The binder covers a largely helical patch on a DUF4911 domain-containing protein from Desulfovibrionaceae. Hydrophobic side chains lie among charged ones here, and a short stretch of strand and a few loop residues complete the surface. The binder is a nanobody (VHH), numbered sequentially along its chain. All structures and binding effects described here are computed, and none is measured.

Target sequence: MAKKRTRKPRPPLPAPSWSSMLYARIDKKYIGMFRFLLEAQDNLGYASVVDNYECILKITFSPHQEREMRAFLKGMQTTIPFEVFERPAT

Starting nanobody: EVQLVESGGGLVQPGRSLTLSCAASGFSIIDYAMGWYRQAPGKQRELVAAIASDLIYYADSVKGRFTISRDNAKNSIYLQMNSLRPEDTALYYCAAVKNKNRARYWGQGTQVTVSS

In silico complex, binder last:
């Protein structure tokens, strides 16, 4: 009972092999709205413009929040037209 | 130079209405997402409403009571706030976002106080 710190479970086995990032192809006129909505979610993730010309965003998030991020993006697709994909073509 | 100037705040009784205005200069609002944030003392800043092209967003706490609108000729956006409640009391900021990284512009804010 005198331990200063509780025993922690082992970390999960290897970090998920899937990405902590997703990509969105979105019309540039909607990128600002996309960023407004994503940034309003407390610490869920953030978006970076990968290619202004082709209007591709990189969405970065913790692997532990992937389910929440995907649910958020799916809900947002009902408001904003965009596509989600796992990595750029090539 | 980009400027956003908010106006229309004030003290009102619960159930009443206010209209906030945000006049933009130095850019055309057509090319930006525009929005309203609010922050009350001791609370996190909240995105209240936003408009970009033909899309509009409202926070759940204000849906049905607040309406965002845009007047491209006046290069301005507005927030019509109806059925005001004490919990709507906050400093309201206008914001504009273009897609360069973290580039975000906002004004000084206008105070809205809803009290008996």
């Amino acid at each position: 009972m005198a331990k200063k710190r509780t025993r922690k479970p082992r970390p999960p086995l290897p970090a998920p092999s899937w990405s902590s990032m997703l990509y969105a192809r979105i019309d540039k006129k909607y990128i600002g709205m996309f960023r407004f909505l994503l940034e309003a979610q407390d610490n869920l993730g953030y978006a970076s413009v990968v290619d202004n010309y082709e209007c591709i965003l990189k969405i970065t998030f913790s692997p532990h929040q992937e389910r929440e991020m995907r649910a958020f993006l799916k809900g947002m697709q009902t408001t904003i037209p965009f596509e989600v994909f796992e990595r750029p073509a090539t | 130079e980009v400027q956003l100037v908010e106006s229309g705040g004030g003290l009102v009784q619960p159930g009443r209405s206010l209209t906030l205005s945000c006049a933009a200069s130095g850019f055309s609002i057509i090319d930006y997402a525009m929005g309203w944030y609010r922050q009350a003392p001791g609370k996190q800043r909240e995105l209240v409403a936003a408009i970009a092209s033909d899309l509009i967003y409202y926070a759940d706490s204000v849906k049905g009571r607040f309406t965002i609108s845009r007047d491209n000729a006046k290069n301005s956006i507005y927030l019509q706030m109806n059925s005001l409640r004490p919990e709507d009391t906050a400093l309201y900021y206008c914001a504009a976002v273009k897609n360069k990284n973290r580039a975000r512009y906002w004004g000084q804010g206008t105070q809205v106080t809803v009290s008996s």

In the starting design, target Phe36 is surrounded by binder Ala33, Tyr37, Leu47, Ala50, Ala95 and Val97. The nanobody's CDR2 loop covers target Tyr30 and Met33, while CDR3 makes polar contacts with target residues including Arg35 and Glu39. Each trial makes a substitution in the current lead, the best design so far, and is judged against it.

## Trial 1: D54I

Binder Asp54, in CDR2, forms a hydrogen bond with target Tyr30. With isoleucine in its place, predicted binding is weaker. The variant has no reliable pose, so its contacts are unknown, but an isoleucine side chain cannot hydrogen-bond, which may account for the loss.

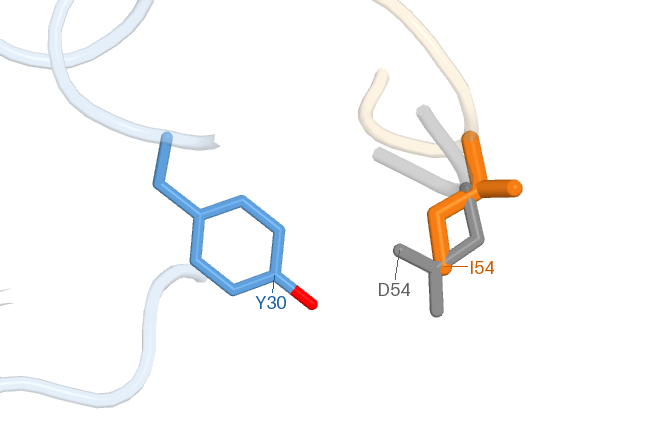
D54I beside target Tyr30, with the old side chain in gray, the new one in orange and the target in blue. The close-ups each come from a single predicted structure, whose polar contacts are dashed; the text goes by what most predictions agree on, which may be fewer bonds.

## Trial 2: A33L

Leucine replaces binder Ala33, a CDR1 residue resting against target Gly32 and Phe36. The substitution weakens predicted binding, and the complex cannot be modelled with certainty. Alanine probably sits too close to the target helix to leave room for a larger side chain.

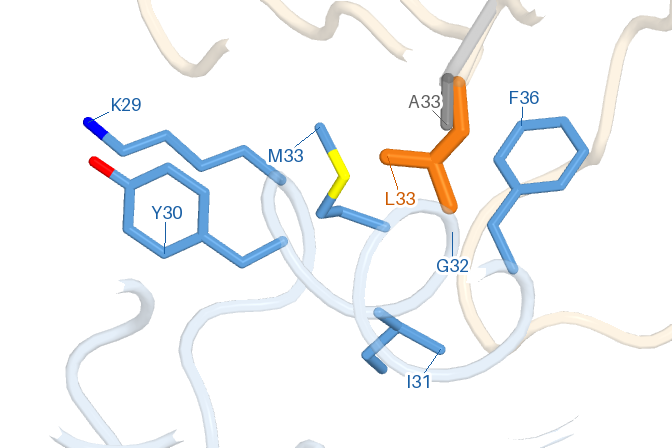
A33L, laid onto the earlier design's pose, with target Lys29, Tyr30, Ile31, Gly32, Met33 and Phe36.

## Trial 3: K100D

Binder Lys100, in CDR3, has no lasting contact with the target, and aspartate reverses its charge. Predicted binding is stronger, and this variant becomes the current lead.

The backbone of Asp100 hydrogen-bonds to target Arg35. On either side, binder Asn99 gains packing against target Lys28 and Lys29, and binder Asn101 gains a hydrogen bond to the backbone of target Val49. The loop seems to settle better as a whole, perhaps helped by a more favorable charge near the arginine.

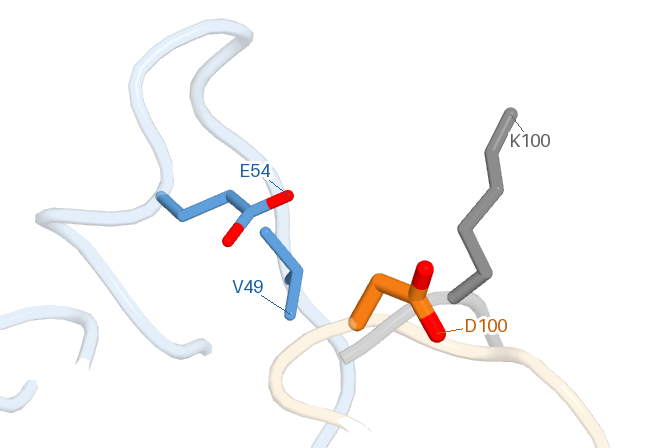
K100D with target Val49 and Glu54.

## Trial 4: Y57M

The ring of binder Tyr57, in CDR2, lies against target Met33 and Leu37. Exchanging it for methionine gives weaker predicted binding. Met57 keeps only the Leu37 contact, and binder Asn99 loses its packing against target Lys28, although binder Tyr37 now reaches target Ala40. A flexible, unbranched chain may cover this hydrophobic spot less well than a ring.

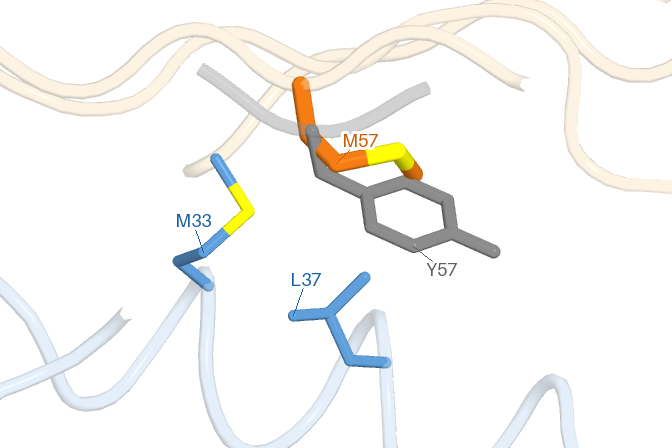
Y57M with target Met33 and Leu37.

## Trial 5: A33L

Leucine again replaces binder Ala33, the neighbor of target Gly32 and Phe36, now in a design carrying K100D. Predicted binding is far weaker, and no dependable pose emerges. The change in CDR3 apparently does nothing to relieve the likely crowding at CDR1.

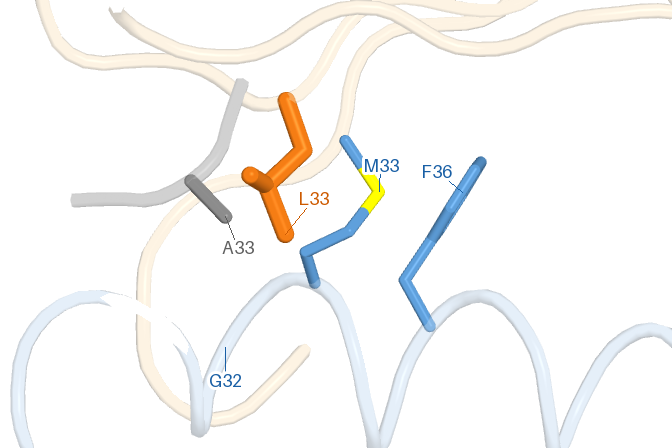
A33L with target Gly32, Met33 and Phe36.

## Trial 6: K98P

Binder Lys98, in CDR3, hydrogen-bonds to target Arg35 through its backbone. Proline at this position makes predicted binding stronger, and the current lead now carries K98P+K100D.

The backbone bond persists, and the contacts alone do not explain the gain. Proline restricts backbone rotation and may hold the loop in a shape suited to binding. Removing a positive charge near target Arg35 could also help.

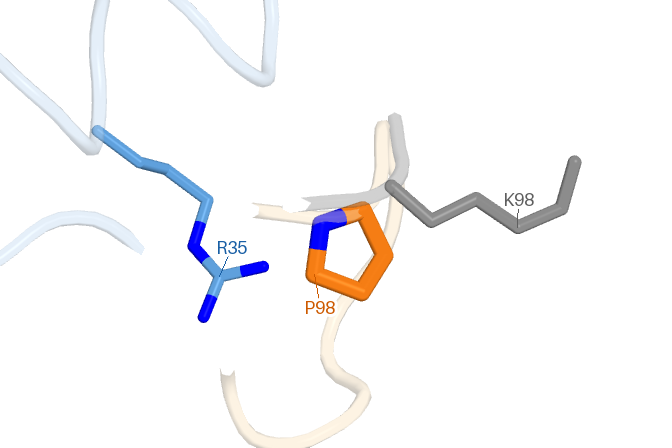
K98P with target Arg35.

## Trial 7: G35Q

Glutamine adds a side chain at binder Gly35, a CDR1 position that only grazes target Phe36. The result is far weaker predicted binding.

Gln35 makes no more of that contact, while packing is lost between binder Leu47 and target Ala40, binder Ala50 and target Phe36, and binder Asp54 and target Tyr30. Such scattered losses suggest that the added bulk disturbs how the nanobody sits on the helix.

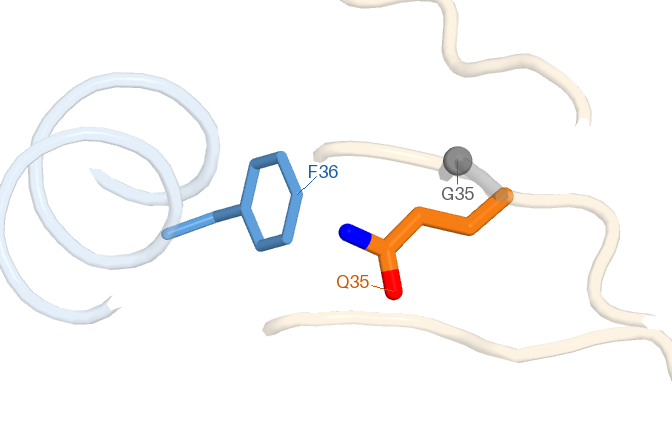
G35Q with target Phe36.

## Trial 8: N101Y

Binder Asn101, in CDR3, lies against target Ser48 and Val49 in the strand and hydrogen-bonds to the Val49 backbone. When it becomes tyrosine, predicted binding is weaker. Tyr101 still touches Val49 but loses the hydrogen bond and the Ser48 contact. Its hydroxyl probably sits too far out to stand in for the short amide.

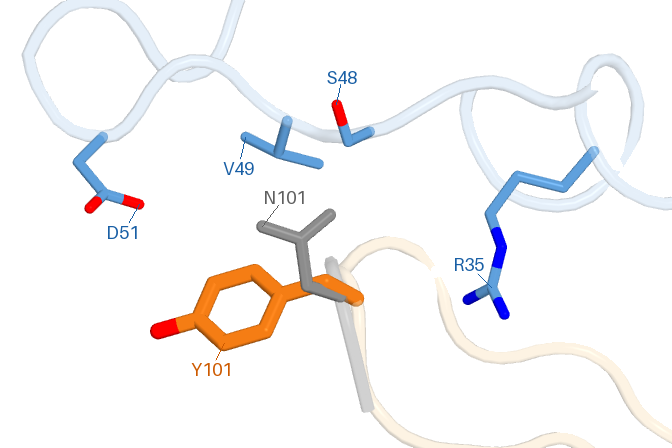
N101Y with target Arg35, Ser48, Val49 and Asp51.

## Trial 9: Y57F

Phenylalanine removes the hydroxyl of binder Tyr57, which in the current lead contacts target Leu37. Predicted binding is about the same, so tyrosine stays. Phe57 retains the contact, while binder Tyr37 gains packing with target Ala40 and binder Asn99 loses it with target Lys28. The hydroxyl appears to contribute little.

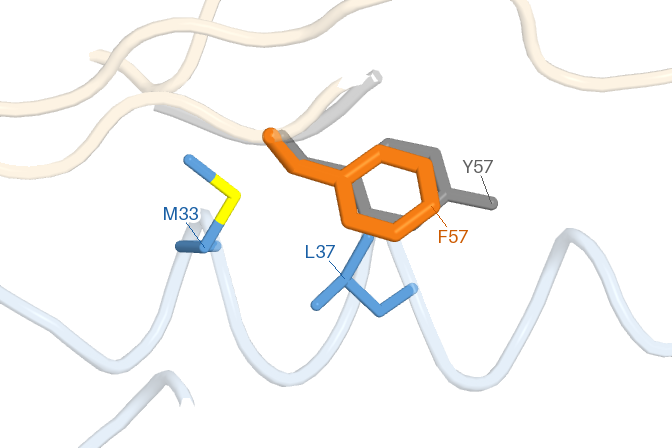
Y57F with target Met33 and Leu37.

## Trial 10: N101D

Aspartate, similar in shape but charged, replaces binder Asn101 where it meets target Ser48 and bonds to the backbone of Val49. This leaves predicted binding essentially unchanged, and the substitution is not kept.

Asp101 reproduces both the packing and the hydrogen bond, and binder Tyr37 picks up target Ala40. Set beside N101Y, the result suggests that a short side chain able to reach the strand's backbone matters more than charge.

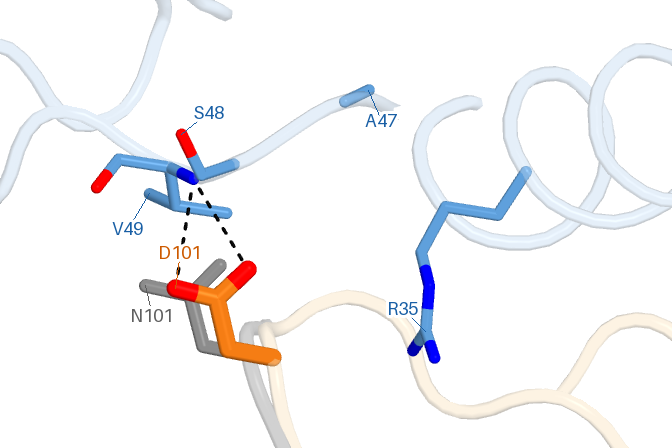
N101D with target Arg35, Ala47, Ser48 and Val49.

## Trial 11: Y57I

Binder Tyr57, resting on target Leu37, gives way to isoleucine. Predicted binding holds about level, and the current lead stands.

Ile57 touches target Met33, Leu37 and Thr79, but the wider contact brings no evident advantage. An aromatic ring therefore seems optional. Since methionine fares worse, the position may prefer hydrophobic side chains of limited flexibility, whether ringed or branched.

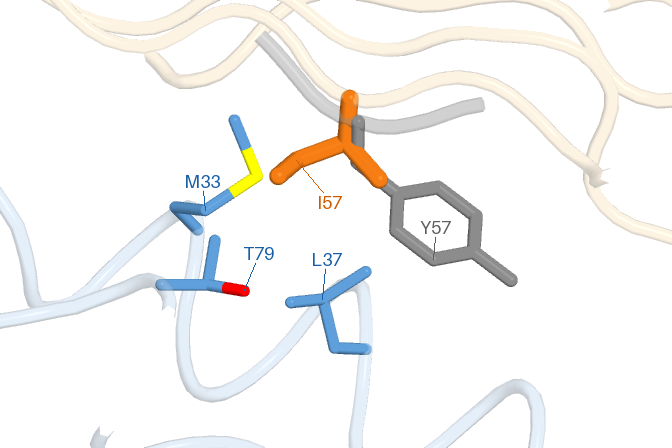
Y57I with target Met33, Leu37 and Thr79.

## Trial 12: P98D

Aspartate replaces binder Pro98, whose backbone hydrogen-bonds to target Arg35. Predicted binding becomes far weaker.

That bond survives, but packing disappears between binder Ala50 and target Phe36, binder Val97 and target Gly32, and binder Asn99 and target Lys28. The loop probably loses the restraint of proline, and a negative charge close to binder Asp100 may distort it further.

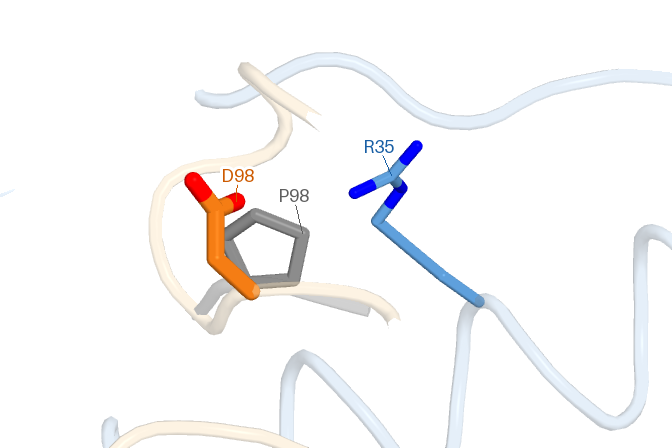
P98D with target Arg35.

## Trial 13: I56F

Binder Ile56, in CDR2, makes only glancing contact with target Met33. Phenylalanine here produces no appreciable change in predicted binding and is not carried forward. The ring merely brushes target Met33 and Thr79, as expected of a peripheral position where extra hydrophobic surface finds little to cover.

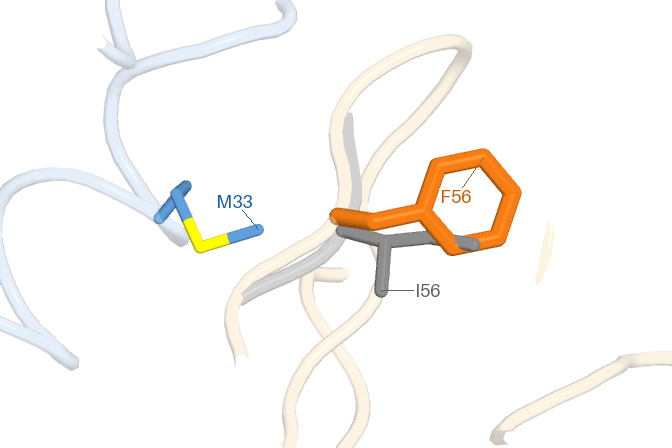
I56F with target Met33.

## Trial 14: A33V

Valine, a smaller step up than leucine, replaces binder Ala33, which now contacts target Gly32, Met33 and Phe36. Predicted binding is weaker.

Val33 keeps these partners, but its surroundings rearrange. Binder Ala52 loses target Met33, and binder Val97 loses target Gly32 and Arg35. New packing by binder Tyr37, Leu55 and Arg104, on target Ala40, Met33 and Phe36 respectively, does not compensate. Even modest bulk here seems to displace well-fitted neighbors.

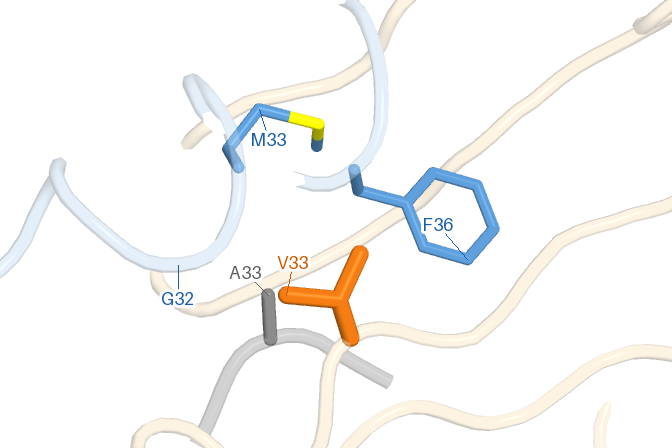
A33V with target Gly32, Met33 and Phe36.

## Trial 15: R104N

Binder Arg104, in CDR3, forms a salt bridge with target Glu39. With the shorter, neutral asparagine, predicted binding is stronger, and R104N joins the current lead.

Asn104 hydrogen-bonds to both target Arg35 and Glu39. An amide can donate and accept hydrogen bonds, which likely suits these oppositely charged partners better than an arginine that attracts one and repels the other.

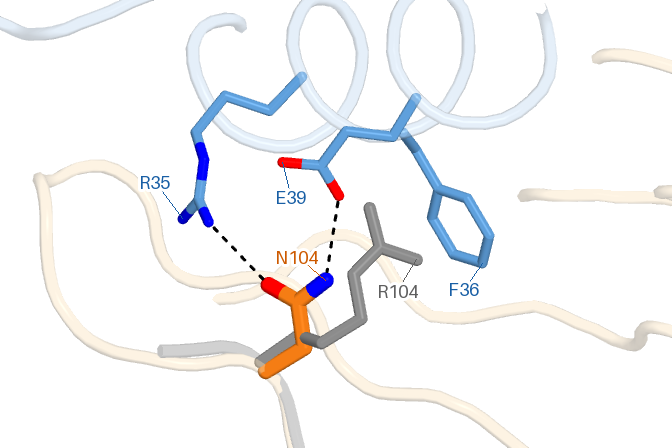
R104N with target Arg35, Phe36 and Glu39.

## Trial 16: P98D

With Asn104 in place, aspartate again replaces binder Pro98, whose backbone bonds to target Arg35. The variant has far weaker predicted binding.

Asp98 keeps the backbone bond and adds a salt bridge to Arg35, and binder Ala33 gains contact with target Phe36. However, binder Ala50 loses Phe36, and the hydrogen bonds from binder Asp100 to target Arg35 and from binder Asn101 to target Val49 break. The loop shape that proline supports appears to be worth more than the new charge pair.

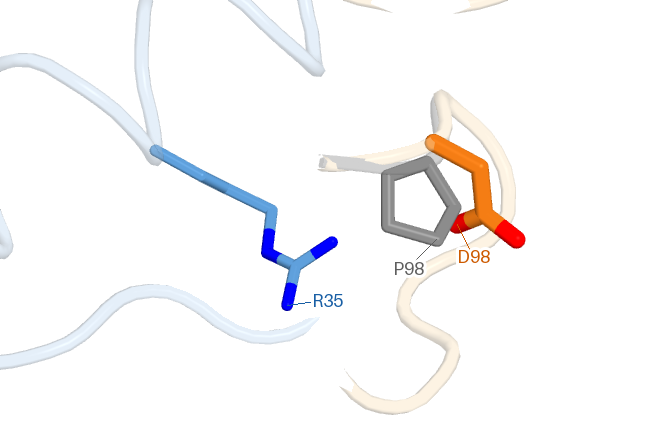
P98D with target Arg35.

## What the target wants from a binder

The best design carries K98P+K100D+R104N, all in CDR3. Its predicted binding is far stronger than that of the starting nanobody, and its interface is modelled with confidence.

Final nanobody: EVQLVESGGGLVQPGRSLTLSCAASGFSIIDYAMGWYRQAPGKQRELVAAIASDLIYYADSVKGRFTISRDNAKNSIYLQMNSLRPEDTALYYCAAVPNDNRANYWGQGTQVTVSS

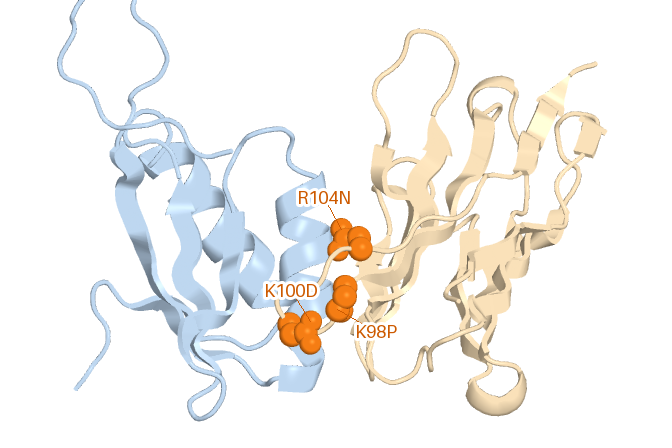
The final complex, with the target in pale blue, the binder in pale orange and the side chains that differ from the start as orange spheres.

The predictions favor a close hydrophobic fit around target Met33 and Phe36, supplied by binder Ala33, Tyr37, Leu47, Ala50, Ala52, Ala95 and Val97. Binder positions 33 and 35 do best kept small, as alanine and glycine. In CDR2, Asp54 is preferred to isoleucine as a partner for target Tyr30. Binder position 57 accepts tyrosine, phenylalanine or isoleucine, and position 56 takes isoleucine or phenylalanine about equally.

In CDR3, they favor a loop that presents its backbone to target Arg35, as binder Pro98, Asp100 and Arg102 do. Proline at 98 and aspartate at 100 each outperform lysine. A short polar residue at binder position 101, asparagine or aspartate, suits the backbone of target Val49, and a neutral amide at binder position 104 serves both target Arg35 and Glu39.

The changes to avoid in the binder, by these predictions, are added bulk at 33 or 35, isoleucine at 54, methionine at 57, tyrosine at 101, and aspartate at 98, even where it offers a salt bridge.